# Designing a minibinder for a BirA family biotin ligase

The target is a BirA family transcriptional regulator (biotin operon repressor / biotin-[acetyl-CoA-carboxylase] ligase) from Coriobacteriales.

Target sequence: MAIATPGGRADGASRAAGDGRADGPSRAAERVLASVTVRPDVPMQMYTCLPQVLALGLARALAAAGQDGARVAWPNAVALDGEALLRVDVRAGYDEGMFGSCDVVLLADDPRVAPGGEELAHALERASAQWEDRLRRACVVAGPLAPLLDDYFETMDAANERVEVVYPNGRVTARGVLAGLDVWGRASVRTDSGRELSISPEQASIRRERPRA

Starting binder: MRIFVQASPPENGTLIAEIESDDGEIVYLEVKEDIDDDLLAIFSEEQRKEIKEVLKKFLKYFLQ

Every structure and every effect on binding described here is a prediction, not a measurement.

1. What happens when the starting binder, the first parent, receives p.Ser8Glu and p.Tyr61Phe? Ser8 is a loop residue with no lasting target contact, while Tyr61, in the binder's helix, rests on target Met44 and Gln45. The pair scores below the parent and is dropped. Phe61 keeps those contacts and Glu8 finds none, but the binder shifts, and its Arg2 leaves target Phe99 and its Pro10 leaves target Glu202. The new charge may be unwelcome near Glu202.

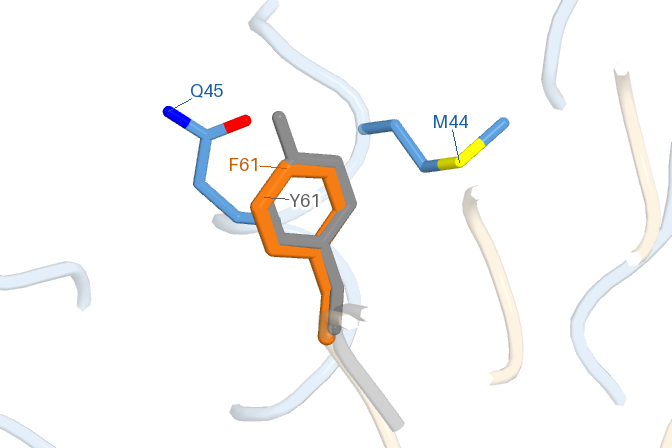
The p.Tyr61Phe swap beside target Met44 and Gln45, with the old side chain gray, the new one orange and target residues blue. Each close-up shows one of several predicted models, with close polar atoms joined by dashes; the discussion ignores those that don't recur across predictions.

2. How does p.Tyr61Phe fare with p.Pro9Ile, which replaces a loop proline that grazes target Glu202? The predicted effect is negative, so the parent stays. Ile9 makes no stable contact, and in the shifted pose Phe61 holds target Gln45 but loses Met44. That thinner packing may explain the result.

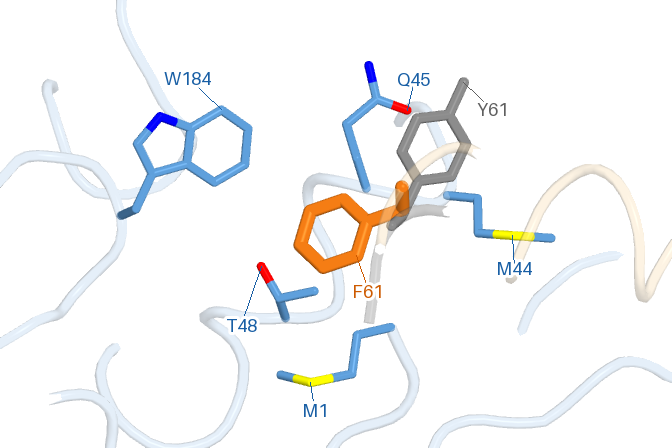
The p.Tyr61Phe swap with target Met1, Met44, Gln45, Thr48 and Trp184.

3. Binder Ile16, on the second strand, touches target Ala10, and the terminal Gln64 has no regular partner. What do p.Ile16Trp and p.Gln64Arg do? The variant ranks about level with the parent, which is retained. Arg64 forms a backbone hydrogen bond with target Ser200, but Trp16 loses Ala10, binder Pro10 loses target Gln203, and binder Phe62 loses target Met1. These changes may simply cancel.

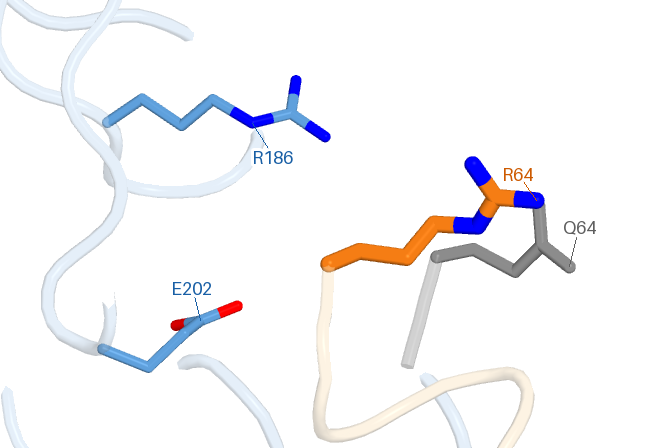
The p.Gln64Arg swap near target Arg186 and Glu202.

4. Val5, on the binder's first strand, hydrogen-bonds to target Ala92, backbone to backbone. What follows from p.Val5Phe together with p.Tyr61Leu, at the contact with target Met44 and Gln45? A predicted loss, and neither swap is kept. Phe5 preserves the bond and reaches target Gly93, but Leu61 touches only Met44, and binder Pro10 comes away from target Glu202 and Gln203. Leucine may cover the target's helix less well than a flat ring does.

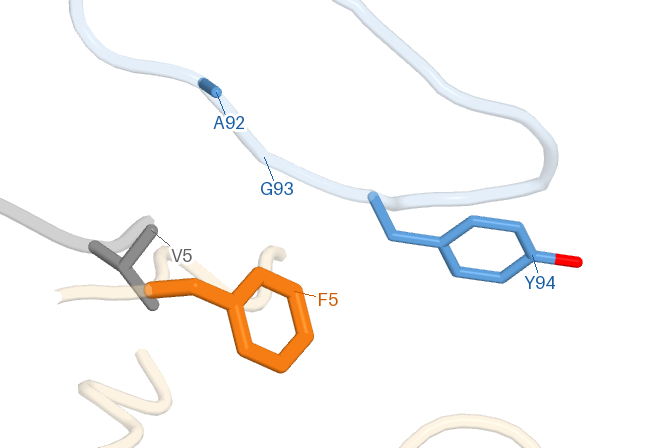
The p.Val5Phe swap against target Ala92, Gly93 and Tyr94.

5. Phe4, on the binder's first strand, lies against target Arg91 and Phe99, and Glu11 in the loop brushes target Pro168. What is the effect of p.Phe4Tyr with p.Glu11Phe? The pair is computed to be strongly unfavorable and is discarded. No reliable complex emerges, so any reason is tentative: the hydroxyl may crowd position 4, or the loop may not suit a ring in place of a charge.

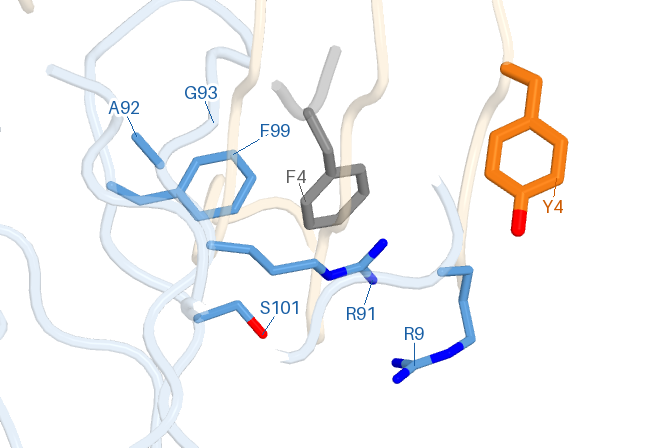
The p.Phe4Tyr swap, overlaid on the parent's pose, near target Arg91, Phe99 and Ser101.

6. What if p.Val5Pro, at the backbone pairing with target Ala92, accompanies p.Tyr61Phe over target Met44 and Gln45? This variant scores far below the parent and is set aside. Its placement on the target is uncertain. Proline is the likelier cause, since it lacks the amide hydrogen used in strand pairing and bends a strand out of shape.

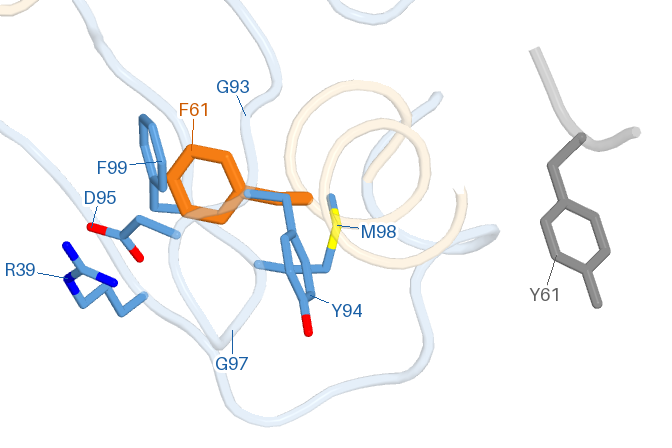
The p.Tyr61Phe variant overlaid on the parent's pose, with target residues including Tyr94, Asp95, Met98 and Phe99.

7. Binder Phe58 reaches from the helix to target Met44, Ala92, Gly93 and Met98. How does p.Phe58Val perform alongside p.Pro9Ser, at the light contact with target Glu202? The predicted loss is large, and the parent stands. No dependable pose is found. Valine is probably too short to fill the ring's place between the target's helix and sheet, though serine may also loosen the binder's loop.

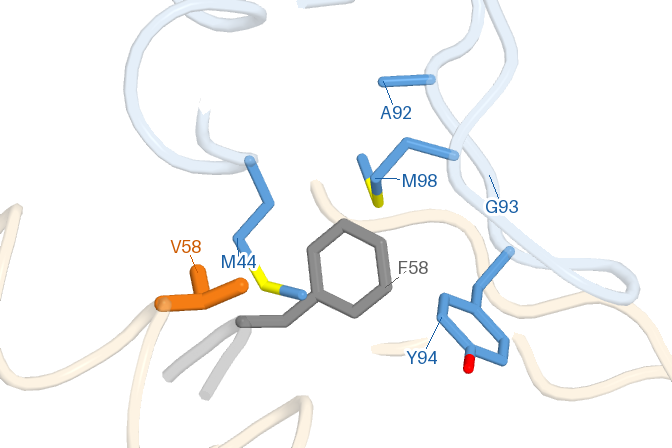
The p.Phe58Val swap among target Met44, Ala92, Gly93, Tyr94 and Met98.

8. What comes of p.Phe4Leu, at the contact with target Arg91 and Phe99, combined with p.Pro9Ile beside target Glu202? The variant ranks higher and becomes the parent. Leu4 keeps both partners, so this site apparently needs no aromatic ring. In the adjusted pose, Ile9 settles against Glu202, binder Pro10 leaves Glu202 and Gln203, and binder Arg2 moves away from the like-charged target Arg39. Because Ile9 also appeared in trial 2, its value may depend on the accompanying swap.

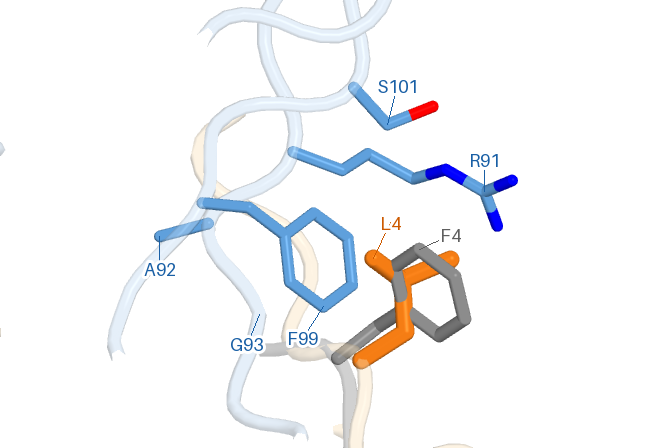
The p.Phe4Leu swap beside target Arg91, Phe99 and Ser101.

9. Ala7, on the binder's first strand, has no persistent contact, whereas helix residue Phe62 meets target Tyr47, Thr48 and Ala92. What results from adding hydroxyls through p.Ala7Ser and p.Phe62Tyr? The predicted effect is about neutral, and the parent is unchanged. Ser7 skims target Val90 and Glu202. Tyr62 keeps Thr48 and hydrogen-bonds to the Tyr47 backbone, but gives up its packing against Tyr47 and Ala92, plausibly an even trade.

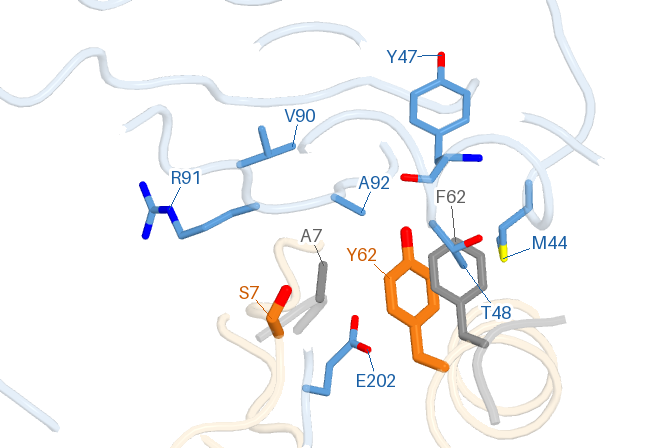
The p.Phe62Tyr and p.Ala7Ser swaps with target Tyr47, Thr48, Val90, Ala92 and Glu202.

10. Binder Ile3 pairs its backbone with target Tyr94, and Ile9 leans on target Glu202. Where do p.Ile3Tyr and p.Ile9Lys leave the design? It ranks lower and is not carried forward. Tyr3 keeps the backbone bond and adds side-chain contact with Tyr94, but Lys9 holds on to nothing. An opposite charge does not guarantee a salt bridge, and the lost packing at Glu202 may outweigh the extra contact.

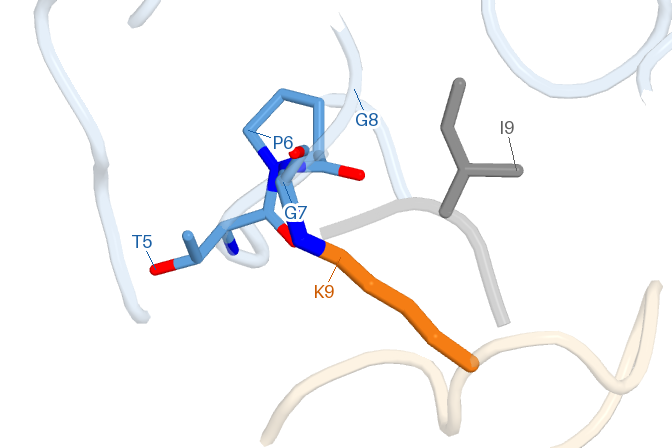
The p.Ile9Lys swap near target Thr5, Pro6, Gly7 and Gly8, with the previous binder overlaid on the new pose.

11. What about p.Met1Trp and p.Leu4Asn? The binder's terminal Met1 only glances off target Tyr94 and Asp95, while Leu4 sits on target Arg91 and Phe99. The predicted effect is strongly negative, and both swaps are dropped. There is no trustworthy pose to inspect. Asparagine is close to leucine in size, so its polarity may be the problem against Phe99, although Trp1 cannot be excluded.

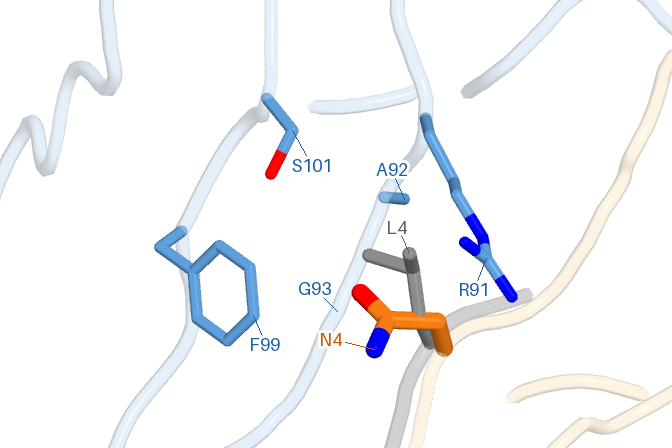
The p.Leu4Asn swap beside target Arg91, Phe99 and Ser101.

12. In the parent, loop residue Pro10 has no firm target contact, and helix residue Val54 touches target Tyr94. What do p.Pro10Gly and p.Val54Leu bring? A predicted gain, making this the new parent. Gly10 forms a hydrogen bond between its backbone and that of target Glu202, probably helped by glycine's flexibility and free amide. Leu54 stays on Tyr94. As the pose moves, binder Val5, Ile9 and Phe58 gain packing with target Ala92, Pro168 and Tyr94, respectively. The credit cannot be divided between the swaps.

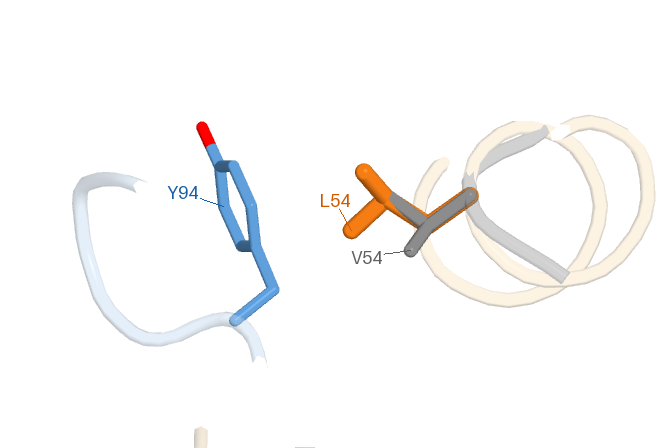
The p.Val54Leu swap at target Tyr94, with the previous binder overlaid on the new pose.

13. Binder Glu11 now lies against target Tyr167, and Phe58 spans target Met44, Ala92, Gly93, Tyr94 and Met98. How do p.Glu11Tyr and p.Phe58Leu compare? They score far below the parent and are discarded. The binder cannot be placed with any certainty. As with valine, leucine may underfill the site at 58, but the result also echoes the aromatic swap at 11 in trial 5.

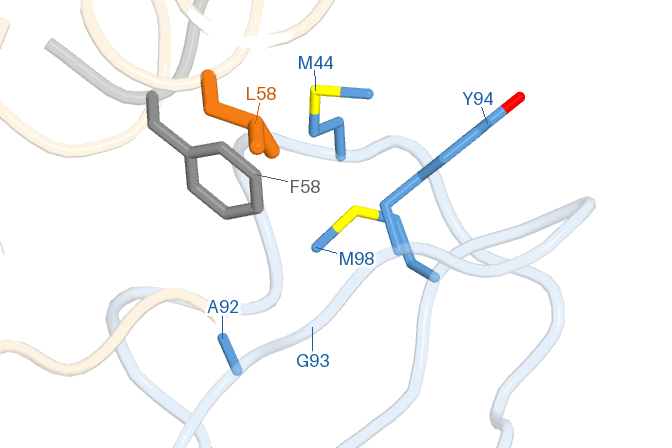
The p.Phe58Leu swap among target Met44, Ala92, Gly93, Tyr94 and Met98.

14. What happens with p.Ile9Trp, where isoleucine contacts target Pro168 and Glu202, and p.Phe62Leu, where the ring contacts target Tyr47, Thr48 and Ala92? The predicted loss is large, so the parent remains. Trp9 moves to target Pro201, and Leu62 no longer reaches Ala92. Binder Gln64 gains a hydrogen bond to target Thr48, but the Gly10 backbone bond disappears, as does the salt bridge from binder Glu18 to target Arg91. Tryptophan's bulk may dislodge the loop while leucine weakens the helix's hold.

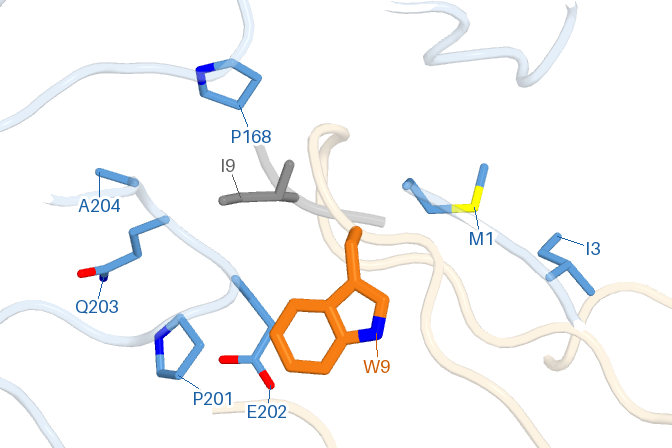
The p.Ile9Trp swap near target Pro168, Pro201, Glu202 and Gln203.

15. Binder Ala7 just reaches target Glu202, and loop residue Lys32 just reaches target Gly20. What is the effect of p.Ala7Leu and p.Lys32Asn? They are computed to be strongly unfavorable and are not kept. No convincing pose results, and such faint contacts do not explain why. Since serine was tolerated at 7, there may be room only for a small side chain.

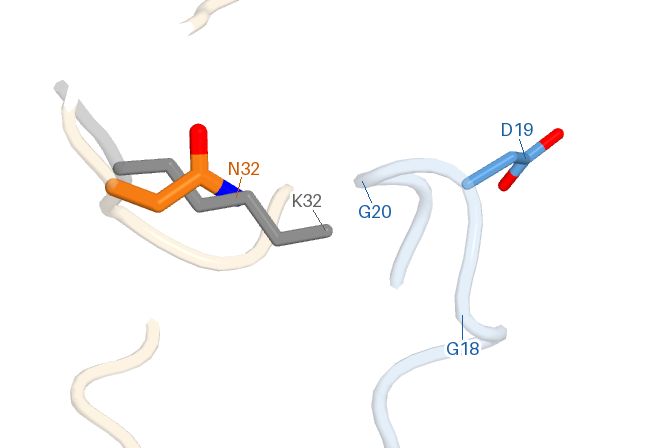
The p.Lys32Asn swap, overlaid on the parent's pose, near target Gly18, Asp19 and Gly20.

16. How does the design respond to p.Leu4Trp, against target Arg91 and Phe99, with p.Ile9Asn, against target Pro168 and Glu202? It ranks far lower, and the parent is kept. The binder's position is again unresolved. Tryptophan may be too large for a site that accepts leucine and phenylalanine, and asparagine may be a poor substitute for isoleucine's nonpolar surface.

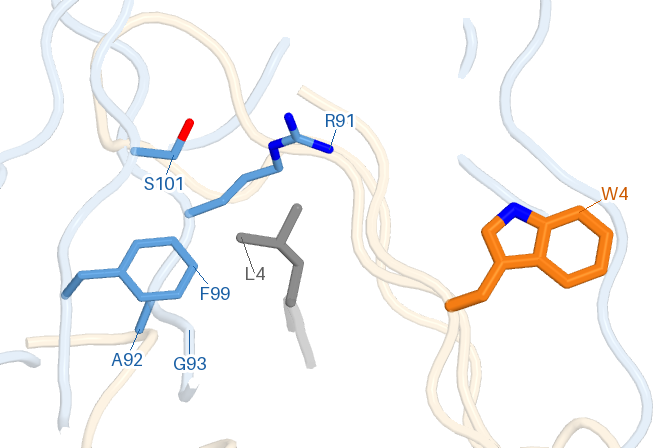
The p.Leu4Trp swap, overlaid on the parent's pose, near target Arg91, Phe99 and Ser101.

17. Binder Ser8 now brushes target Glu202, and Tyr61 still rests on target Met44 and Gln45. What do p.Ser8Thr and p.Tyr61Phe do? The predicted effect is positive, and both swaps are adopted. Thr8 and Phe61 keep the same partners, so the contacts do not explain the gain. Threonine might steady the loop. Phe61 also appeared in lower-ranking variants, so any benefit from it probably depends on context.

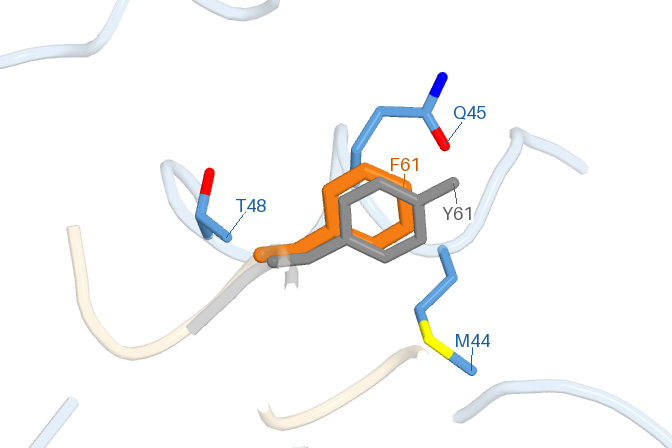
The p.Tyr61Phe swap beside target Met44, Gln45 and Thr48.

The best design is that of trial 17, carrying p.Phe4Leu, p.Ser8Thr, p.Pro9Ile, p.Pro10Gly, p.Val54Leu and p.Tyr61Phe. It ranks far higher than the starting binder, and its interface is predicted with confidence.

Final binder: MRILVQATIGENGTLIAEIESDDGEIVYLEVKEDIDDDLLAIFSEEQRKEIKELLKKFLKFFLQ

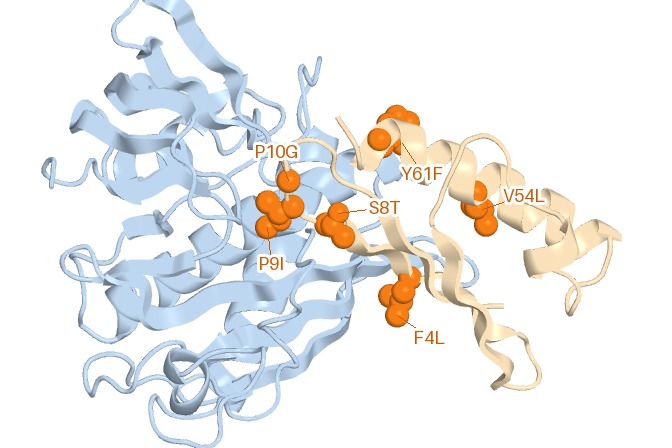
The whole final complex, with the target pale blue, the binder pale orange and the side chains that differ from the start as orange spheres.

The predictions favor a binder that extends the target's sheet, with the backbones of binder residues 3 and 5 paired to target Tyr94 and Ala92. Between them, position 4 suits a moderately sized hydrophobic side chain, such as leucine, against target Arg91 and Phe99. In the loop, they favor Ile9 against target Pro168 and Glu202, Gly10 bonded to the Glu202 backbone, and Glu11 beside target Tyr167. On the helix, they favor Leu54 on target Tyr94 and aromatic rings at 58, 61 and 62, covering the surface from target Met44 and Thr48 across to Ala92 and Met98.

Since swaps came in pairs, the warnings are also inferences. The predictions argue against proline in the paired strand, polar or oversized residues at binder positions 4 and 9, bulk at 7, a ring at 11, and smaller aliphatic replacements for the helix's aromatic side chains.